Biochemist: The target is the transcription antitermination protein NusB from Alphaproteobacteria: MTRRKASGGSQARRQRSAARMHAVQATYQLDLNEDDAATVIAEFQAHRLGHDLDGEPLVSADRDFFQDLVAGSHDRRLELDRMIEGALSLDYDLDRLETLLRALLRVAGYELLARIDVPARVVIDEYVDLSHAFFSGAEPSLVNAVLDRLARRIRRDELAAGRGG

The starting design is a 69-residue minibinder: MTEELVYEEDEFLVFNAHPDGIKNLVLFHVKRKGSDDPPLYFAYLPPNQSAKTHRKDGRYAISQVRARE

Backbone model:
């Protein structure tokens, strides 16, 4: 039991982390190109998610998780943007954030809102880690603060039940 | 944003573009030789992975290549 859990869990976690990274990329591409979501999702599914071009496998992403993150965050982007803007300090305007940072927050917000099968702390940690891959300034601290505020609102029952100190 | 030519492929020029203040993100701009048409964008991460552009079904696609050999 313990041995099987360790190996299977590690690969599954890496596949979801890859899916999150690609979902942020796809959302960024949607914003830059004004393409429709179905077209961008199909491109990533065919060519980006660890599919090889010549039969050599790459690090594989969780394909269903990727599709849910991109499609869901795009479909609900107005709702997500309002929630993110409400979690930003008064000194920030969502529309003036860097495009990749806004895309990251939107995807992360979607995962908090719609993927209750993923613990909120895992969501926050994953996107903060991802933000460190892209940014050297204050952006990871901003991501952590925004997502923590969103989680306190969206995942109130989960956080109260899991936190005794 | 800065652009640098990476290679040529048939009638197309492929550029990397690097958004200011973002690390580990490279955008590809694909332009047709001798054309003033707007470039096509493609994005991928991380920098320790490489990518190939290719034509498939009338579009340019990016495939990530092995992160390590």
């Amino acid at each position: 039991m313990t041995r099987r859990k360790a190996s299977g869990g590690s690969q599954a976690r890496r596949q979801r982390s890859a899916a999150r990274m690609h979902a942020v990329q796809a959302t960024y591409q949607l914003d830059l190109n004004e393409d429709d979501a179905a077209t961008v999702i199909a491109e990533f599914q065919a060519h980006r998610l660890g599919h090889d071009l010549d039969g050599e496998p790459l690090v594989s992403a969780d394909r269903d998780f990727f599709q849910d993150l991109v499609a869901g965050s795009h479909d609900r982007r107005l709702e997500l943007d309002r929630m993110i803007e409400g979690a930003l300090s008064l000194d920030y305007d969502l529309d003036r954030l860097e495009t990749l940072l806004r895309a990251l927050l939107r995807v992360a917000g979607y995962e908090l809102l719609a993927r209750i099968d993923v613990p909120a702390r895992v969501v926050i940690d994953e996107y903060v880690d991802l933000s460190h891959a892209f940014f050297s300034g204050a952006e990871p601290s901003l991501v952590n603060a925004v997502l923590d505020r969103l989680a306190r609102r969206i995942r109130r029952d989960e956080l109260a039940a899991g936190r005794g100190g | 944003m800065t652009e640098e030519l990476v290679y040529e492929e048939d009638e197309f020029l492929v550029f990397n573009a690097h958004p200011d203040g973002i690390k580990n993100l490279v955008l590809f701009h694909v332009k047709r030789k001798g054309s003033d048409d707007p470039p096509l964008y493609f994005a991928y991460l991380p920098p320790n992975q490489s990518a190939k552009t290719h034509r498939k079904d009338g579009r340019y696609a990016i495939s990530q290549v092995r992160a390590r050999e």

Which site are we considering?

Structural biologist: A mostly helical surface of NusB, including Gln25, Tyr28, Gln29, Leu32, Asn33, Glu43, His47, Arg48, Leu100, Ala133 and Phe134, with loops contributing Asp35, Leu53, Asp54, Phe135 and Ser136. All structures and effects here are predictions, and real binding may differ. Each candidate carries binder mutations and is compared with the reference, the best design so far. Initially that is the starting design, which cannot be placed confidently on NusB.

Biochemist: Are glutamate in place of Asn24, leucine in place of Ala43 and isoleucine in place of Ser63 together a gain or a loss for binding?

Structural biologist: A predicted loss. They sit in a loop, the fourth strand and the helix, respectively. Neither design docks convincingly, so contacts cannot explain the difference.

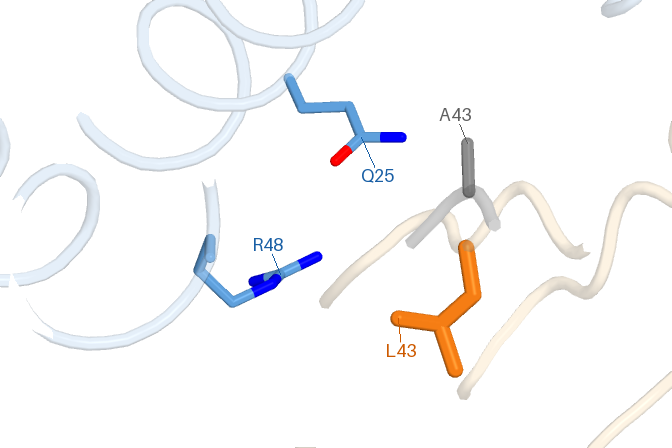
Leucine in place of Ala43 near NusB's Gln25 and Arg48, with the old binder laid onto the new pose, the old side chain gray, the new orange and target residues blue. Here and below, any dashes link polar atoms that lie close in one sampled model; some don't hold up in repeat predictions, and the text doesn't count them.

Biochemist: Should I worry about leucine in place of Lys23 with glutamine in place of Tyr41?

Structural biologist: Yes, binding is predicted to worsen. The loop loses a charge and the fourth strand an aromatic ring, but with the pose still uncertain, I cannot blame either.

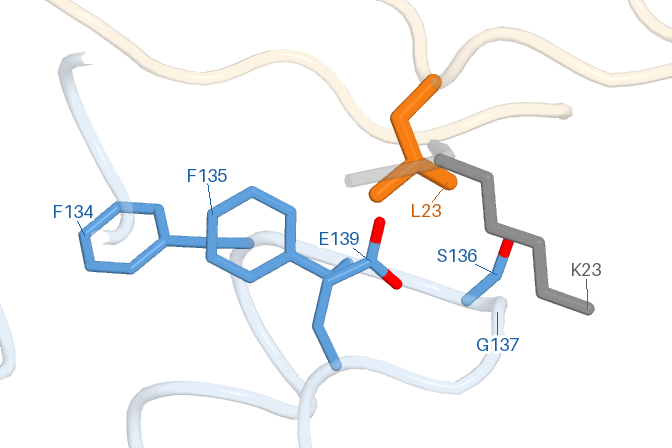
Leucine in place of Lys23 near NusB's Phe134, Phe135 and Ser136, with the old binder laid onto the new pose.

Biochemist: Would valine in place of Gln49 disrupt binding?

Structural biologist: No, it should enhance it greatly, and this becomes the reference. The binder now docks confidently, although Val49 makes no consistent contact with NusB. Perhaps the branched side chain restricts its loop to a shape that suits the site.

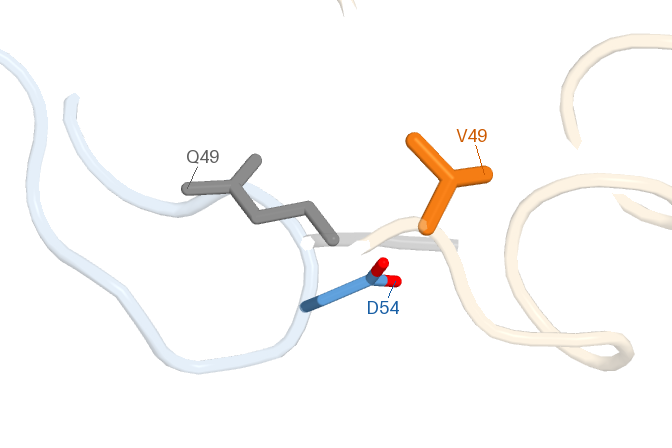
Valine in place of Gln49 near NusB's Asp54, with the old binder laid onto the new pose.

Biochemist: What consequence does lysine in place of Arg68 have?

Structural biologist: Predicted binding becomes much weaker. Both side chains, near the end of the binder's helix, form a salt bridge with NusB's Asp35, so the contacts leave this large drop unexplained.

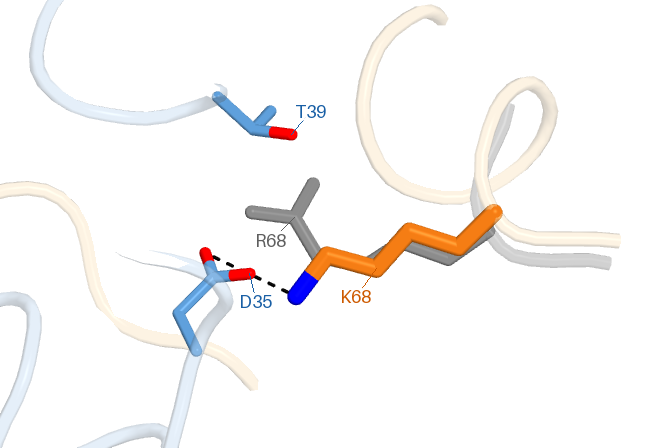
Lysine in place of Arg68, with NusB's Asp35 and Thr39.

Biochemist: How would proline in place of Tyr44, together with lysine in place of Arg68, change the interaction?

Structural biologist: It should strengthen it, and both mutations enter the reference. In the fourth strand, Tyr44 lies against NusB's Arg48, whereas the compact proline nestles against Gln25, Tyr28 and Gln29. Lys68 keeps the bridge to Asp35.

Nearby contacts shift too. The binder's Phe42 takes over from Tyr41 against NusB's Leu32 and hydrogen-bonds through its backbone to Asn33, while Tyr41 bonds to NusB's Glu43. The binder's Leu25 and Leu40 leave NusB's Leu100 and Asn33, respectively. Since the lysine alone fares badly, the proline probably drives the gain by reseating the strand.

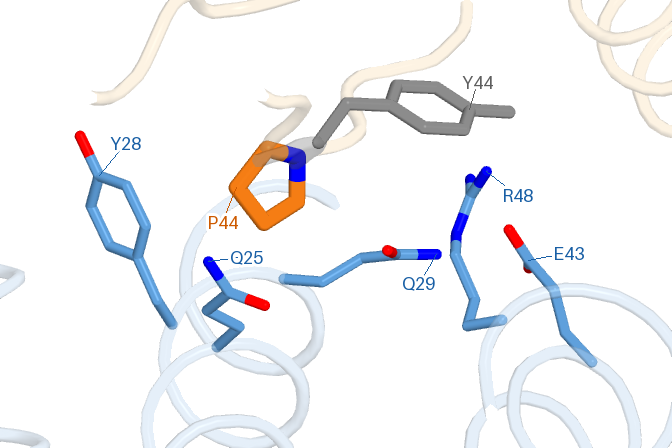
Proline in place of Tyr44, with NusB's Gln25, Tyr28, Gln29 and Arg48.

Biochemist: Tell me whether methionine in place of Leu25, asparagine in place of Ser50 and histidine in place of Thr53 raise binding.

Structural biologist: They don't; they lower predicted binding sharply. The loop methionine keeps leucine's contacts with NusB's Tyr28 and Phe134 and adds Leu100. But the binder's Ser50 and Thr53, where a loop meets the helix, both lose their hydrogen bonds to NusB's Asp54, and Phe42 loses its hold. Small hydroxyl side chains may suit that carboxylate better, though no mutation is isolated here.

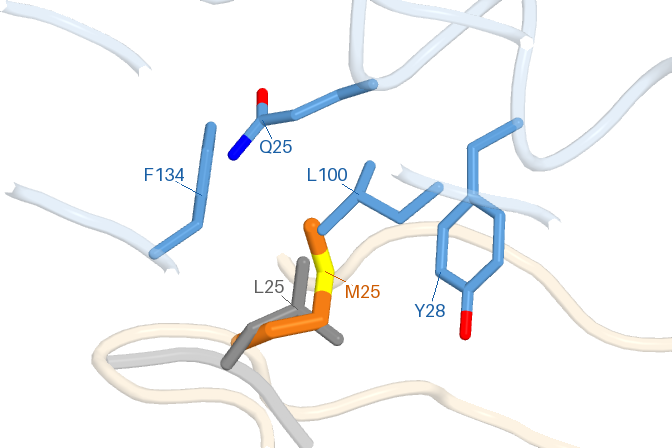
Methionine in place of Leu25, with NusB's Tyr28, Leu100 and Phe134.

Biochemist: Gain or loss for glutamate in place of Asp57, alanine in place of Tyr60 and glutamate in place of Lys68?

Structural biologist: Seemingly a large loss. All three lie on the binder's helix. The longer Glu57 forms a salt bridge with NusB's Arg48, which aspartate only grazes. However, Ala60 gives up the tyrosine's packing against NusB's Glu43 and His47, and Glu68 loses the bridge to Asp35, whose charge it now shares. Those losses plausibly outweigh the new bridge.

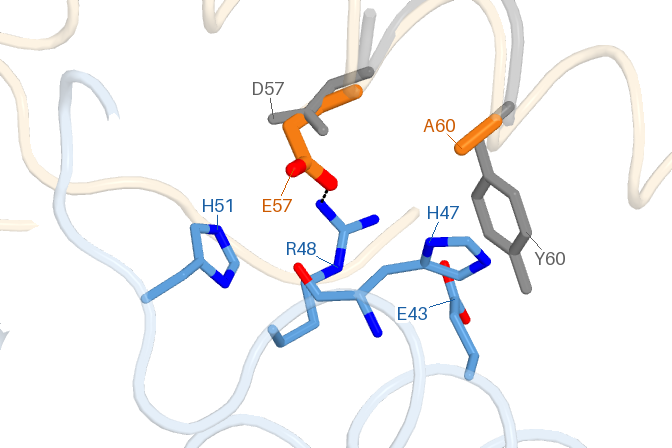
Glutamate in place of Asp57 and alanine in place of Tyr60, with NusB's Glu43, His47 and Arg48.

Biochemist: I'm worried about isoleucine in place of Lys23. Should I be?

Structural biologist: No, it seems to leave predicted binding about the same, so the reference stands. This loop position keeps its packing on NusB's Ala133 and Phe134 and its backbone bond to Phe134. It trades a hydrogen bond to the His132 backbone for nonpolar contact with Phe135. The binder's Gly21 gains a backbone bond to NusB's Ser136, while Leu25 slips off Tyr28. The exchanges apparently cancel.

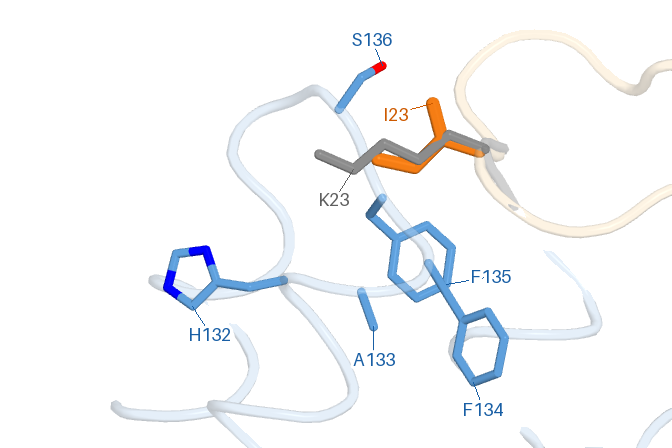
Isoleucine in place of Lys23, with NusB's His132, Ala133, Phe134 and Phe135.

Biochemist: Would isoleucine in place of Lys23 disrupt binding when joined by leucine in place of Phe28 and phenylalanine in place of Asp57?

Structural biologist: No, predicted binding improves, and all three join the reference. Ile23 and Gly21 engage NusB's Ala133 to Ser136 much as before. On the helix, Phe57 lies against NusB's His47 and Arg48, both good partners for an aromatic ring, although Tyr60 leaves His47. The binder's Tyr41 switches a hydrogen bond from NusB's Glu43 to Gln29.

Position 28, in the third strand, has no lasting target contact with either side chain. Phe57 is therefore a tempting explanation, but Leu28 could contribute through the fold.

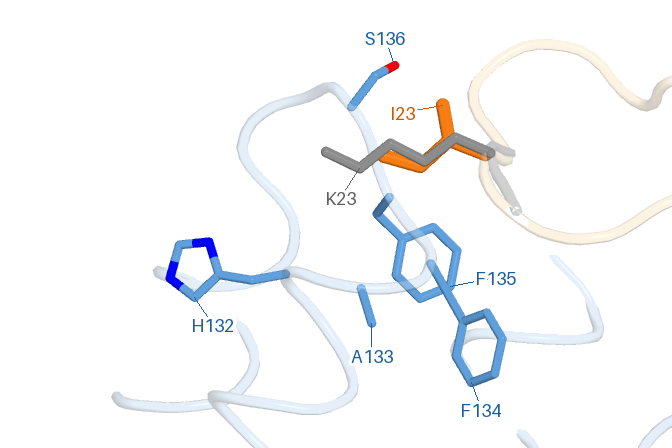
Isoleucine in place of Lys23, with NusB's Ala133, Phe134, Phe135 and Ser136.

Biochemist: What follows from valine in place of Ile23 with proline in place of Ala43?

Structural biologist: Predicted binding becomes far weaker, and no reliable pose remains. Valine offers less surface to NusB's two phenylalanines. Ala43 only brushes NusB's Gln29 and Arg48, but proline removes a backbone NH and might distort the strand. Either could be responsible.

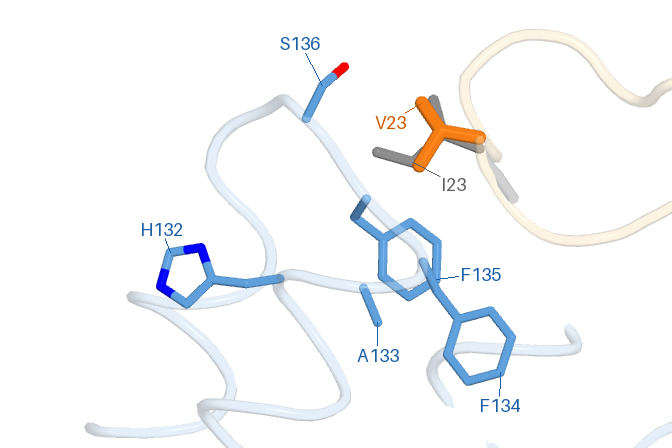
Valine in place of Ile23, with NusB's Ala133, Phe134 and Phe135.

Biochemist: How would valine in place of Ile23, aspartate in place of Pro44 and arginine in place of Lys56 change things?

Structural biologist: They should weaken the interaction greatly, and the docking again becomes uncertain. Lys56, on the helix, has only marginal contact with NusB's His47. Aspartate puts a charge where proline fits against NusB's Gln25, Tyr28 and Gln29, which could be costly. Still, Val23 appears in both of these losses and remains a suspect.

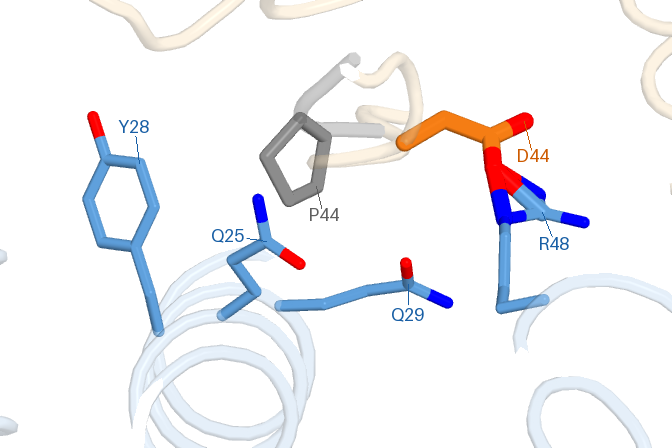
Aspartate in place of Pro44, with NusB's Gln25, Tyr28, Gln29 and Arg48.

Biochemist: Do alanine in place of Leu45, arginine in place of Lys56 and serine in place of Phe57 raise binding?

Structural biologist: They don't; predicted binding falls steeply. Position 45, in the fourth strand, only skims NusB's Arg48 either way. Arg56 and Ser57 merely brush NusB's Leu53, and the ring's packing against His47 and Arg48 is gone. The binder's Gly21 and Tyr41 also lose hydrogen bonds to NusB's Ser136 and Asp35, respectively. Removing the ring may loosen the whole interface, though the other mutations could share the blame.

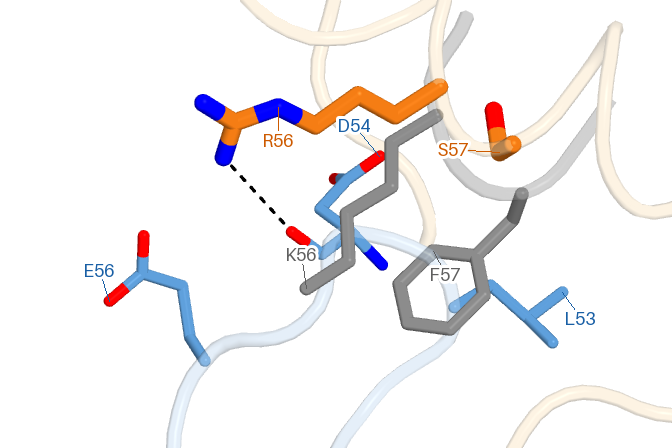
Serine in place of Phe57 and arginine in place of Lys56 near NusB's Leu53 and Asp54, with the old binder laid onto the new pose.

Biochemist: Are phenylalanine in place of Tyr41, glutamate in place of Pro44 and tryptophan in place of Phe57 a gain or a loss?

Structural biologist: A large predicted loss, with no trustworthy pose. Phe41 lacks the hydroxyl that can bond to NusB's Gln29 and Asp35, Glu44 again puts an acid in the proline's niche, and tryptophan may crowd NusB's His47 and Arg48. I cannot separate these possibilities.

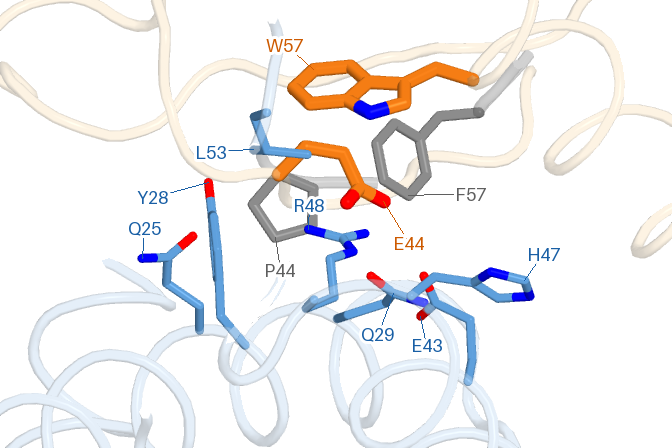
Glutamate in place of Pro44 and tryptophan in place of Phe57 near NusB's Tyr28, Gln29, His47 and Arg48, with the variant laid onto the earlier pose.

Biochemist: Should threonine in place of Val26 with arginine in place of Gln64 worry me?

Structural biologist: No, predicted binding hardly moves, and the reference stays. Position 26, in the third strand, makes no steady contact before or after. On the helix, Arg64 packs against NusB's Thr39, which glutamine scarcely reaches, and bridges to Asp35. That may add little because the binder's Lys68 already pairs with Asp35, or the threonine may offset it.

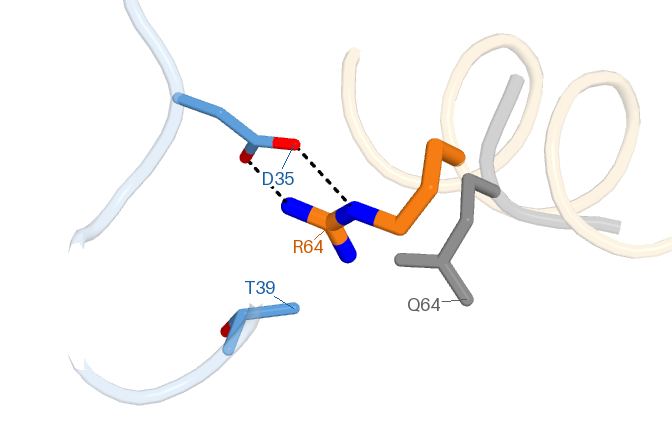
Arginine in place of Gln64, with NusB's Asp35 and Thr39.

Biochemist: Would glycine in place of Pro47 disrupt binding?

Structural biologist: Yes, predicted binding suffers. Neither residue holds onto NusB, yet the binder's Gly21 loses one hydrogen bond to Ser136 and Tyr41 its bond to Asp35. Glycine presumably loosens a loop whose stiffness helps position the binder.

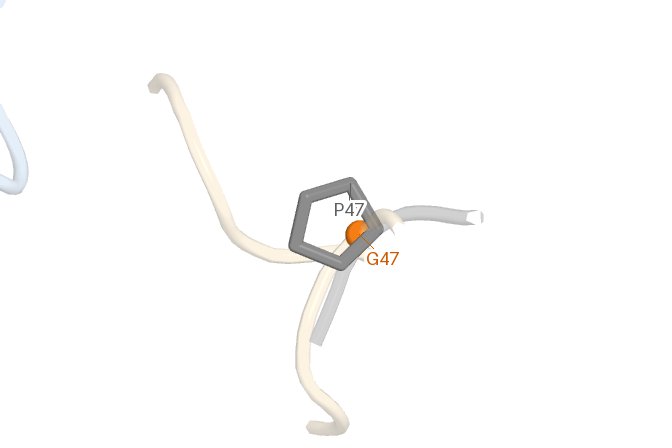
Glycine in place of Pro47, with no target residue close enough to be drawn.

Biochemist: What is the consequence of glutamate in place of Pro46 with histidine in place of Tyr60?

Structural biologist: Predicted binding becomes weaker. The loop's position 46 still meets NusB's Leu53, and the helix's position 60 still meets Glu43, so the contacts offer no clear cause. Lost loop rigidity, a charge beside leucine or the smaller ring might each matter.

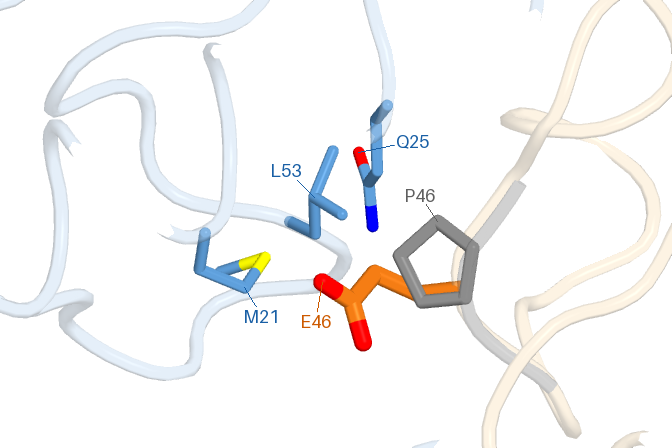
Glutamate in place of Pro46, with NusB's Met21, Gln25 and Leu53.

Biochemist: How would isoleucine in place of Ala43 change the interaction?

Structural biologist: It should strengthen it, making this the reference. The contacts don't show why: isoleucine, like alanine, only grazes NusB's Gln29 and Arg48, while the binder's Tyr41 loses its bond to Gln29 and Pro44 leaves Gln25. Beta-branched residues favor strands, so it may steady the binder's fold.

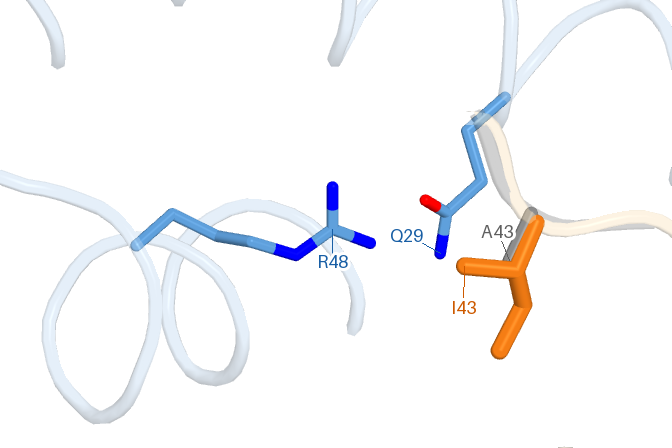
Isoleucine in place of Ala43, with NusB's Gln29 and Arg48.

Biochemist: Which design comes out best overall?

Structural biologist: That one, which docks confidently and is predicted to bind far better than the start. It carries Ile23, Leu28, Ile43, Pro44, Val49, Phe57 and Lys68: MTEELVYEEDEFLVFNAHPDGIINLVLLHVKRKGSDDPPLYFIPLPPNVSAKTHRKFGRYAISQVRAKE

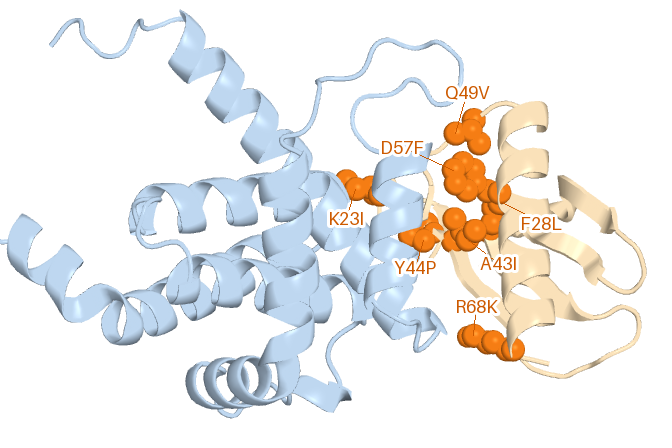
The whole final complex, with NusB pale blue, the binder pale orange and side chains that differ from the start as orange spheres.

Biochemist: So what does NusB want from a binder?

Structural biologist: The predictions favor nonpolar binder residues, Ile22, Ile23, Leu25, Leu27 and Phe42, across NusB's Tyr28, Leu32, Leu100, Phe134 and Phe135, with backbone hydrogen bonds to Phe134 and Ser136. Lysine does about as well as isoleucine at 23. They favor a compact proline at binder position 44 against NusB's Tyr28 and Gln29, and aromatic rings at 57 and 60 against His47, Arg48 and Glu43.

NusB's aspartates take polar partners: the binder's small hydroxyl residues Ser50 and Thr53 for Asp54, and Tyr41 and a positive charge at 68 for Asp35. Val49, Ile43 and Pro47 also help despite little or no contact, probably by holding the binder's shape.

The predictions argue against glycine at binder position 47. More tentatively, since these come only in combinations, they disfavor acids at 44 or 68, valine at 23, proline at 43, larger residues at 50 and 53, and small ones at 57 or 60.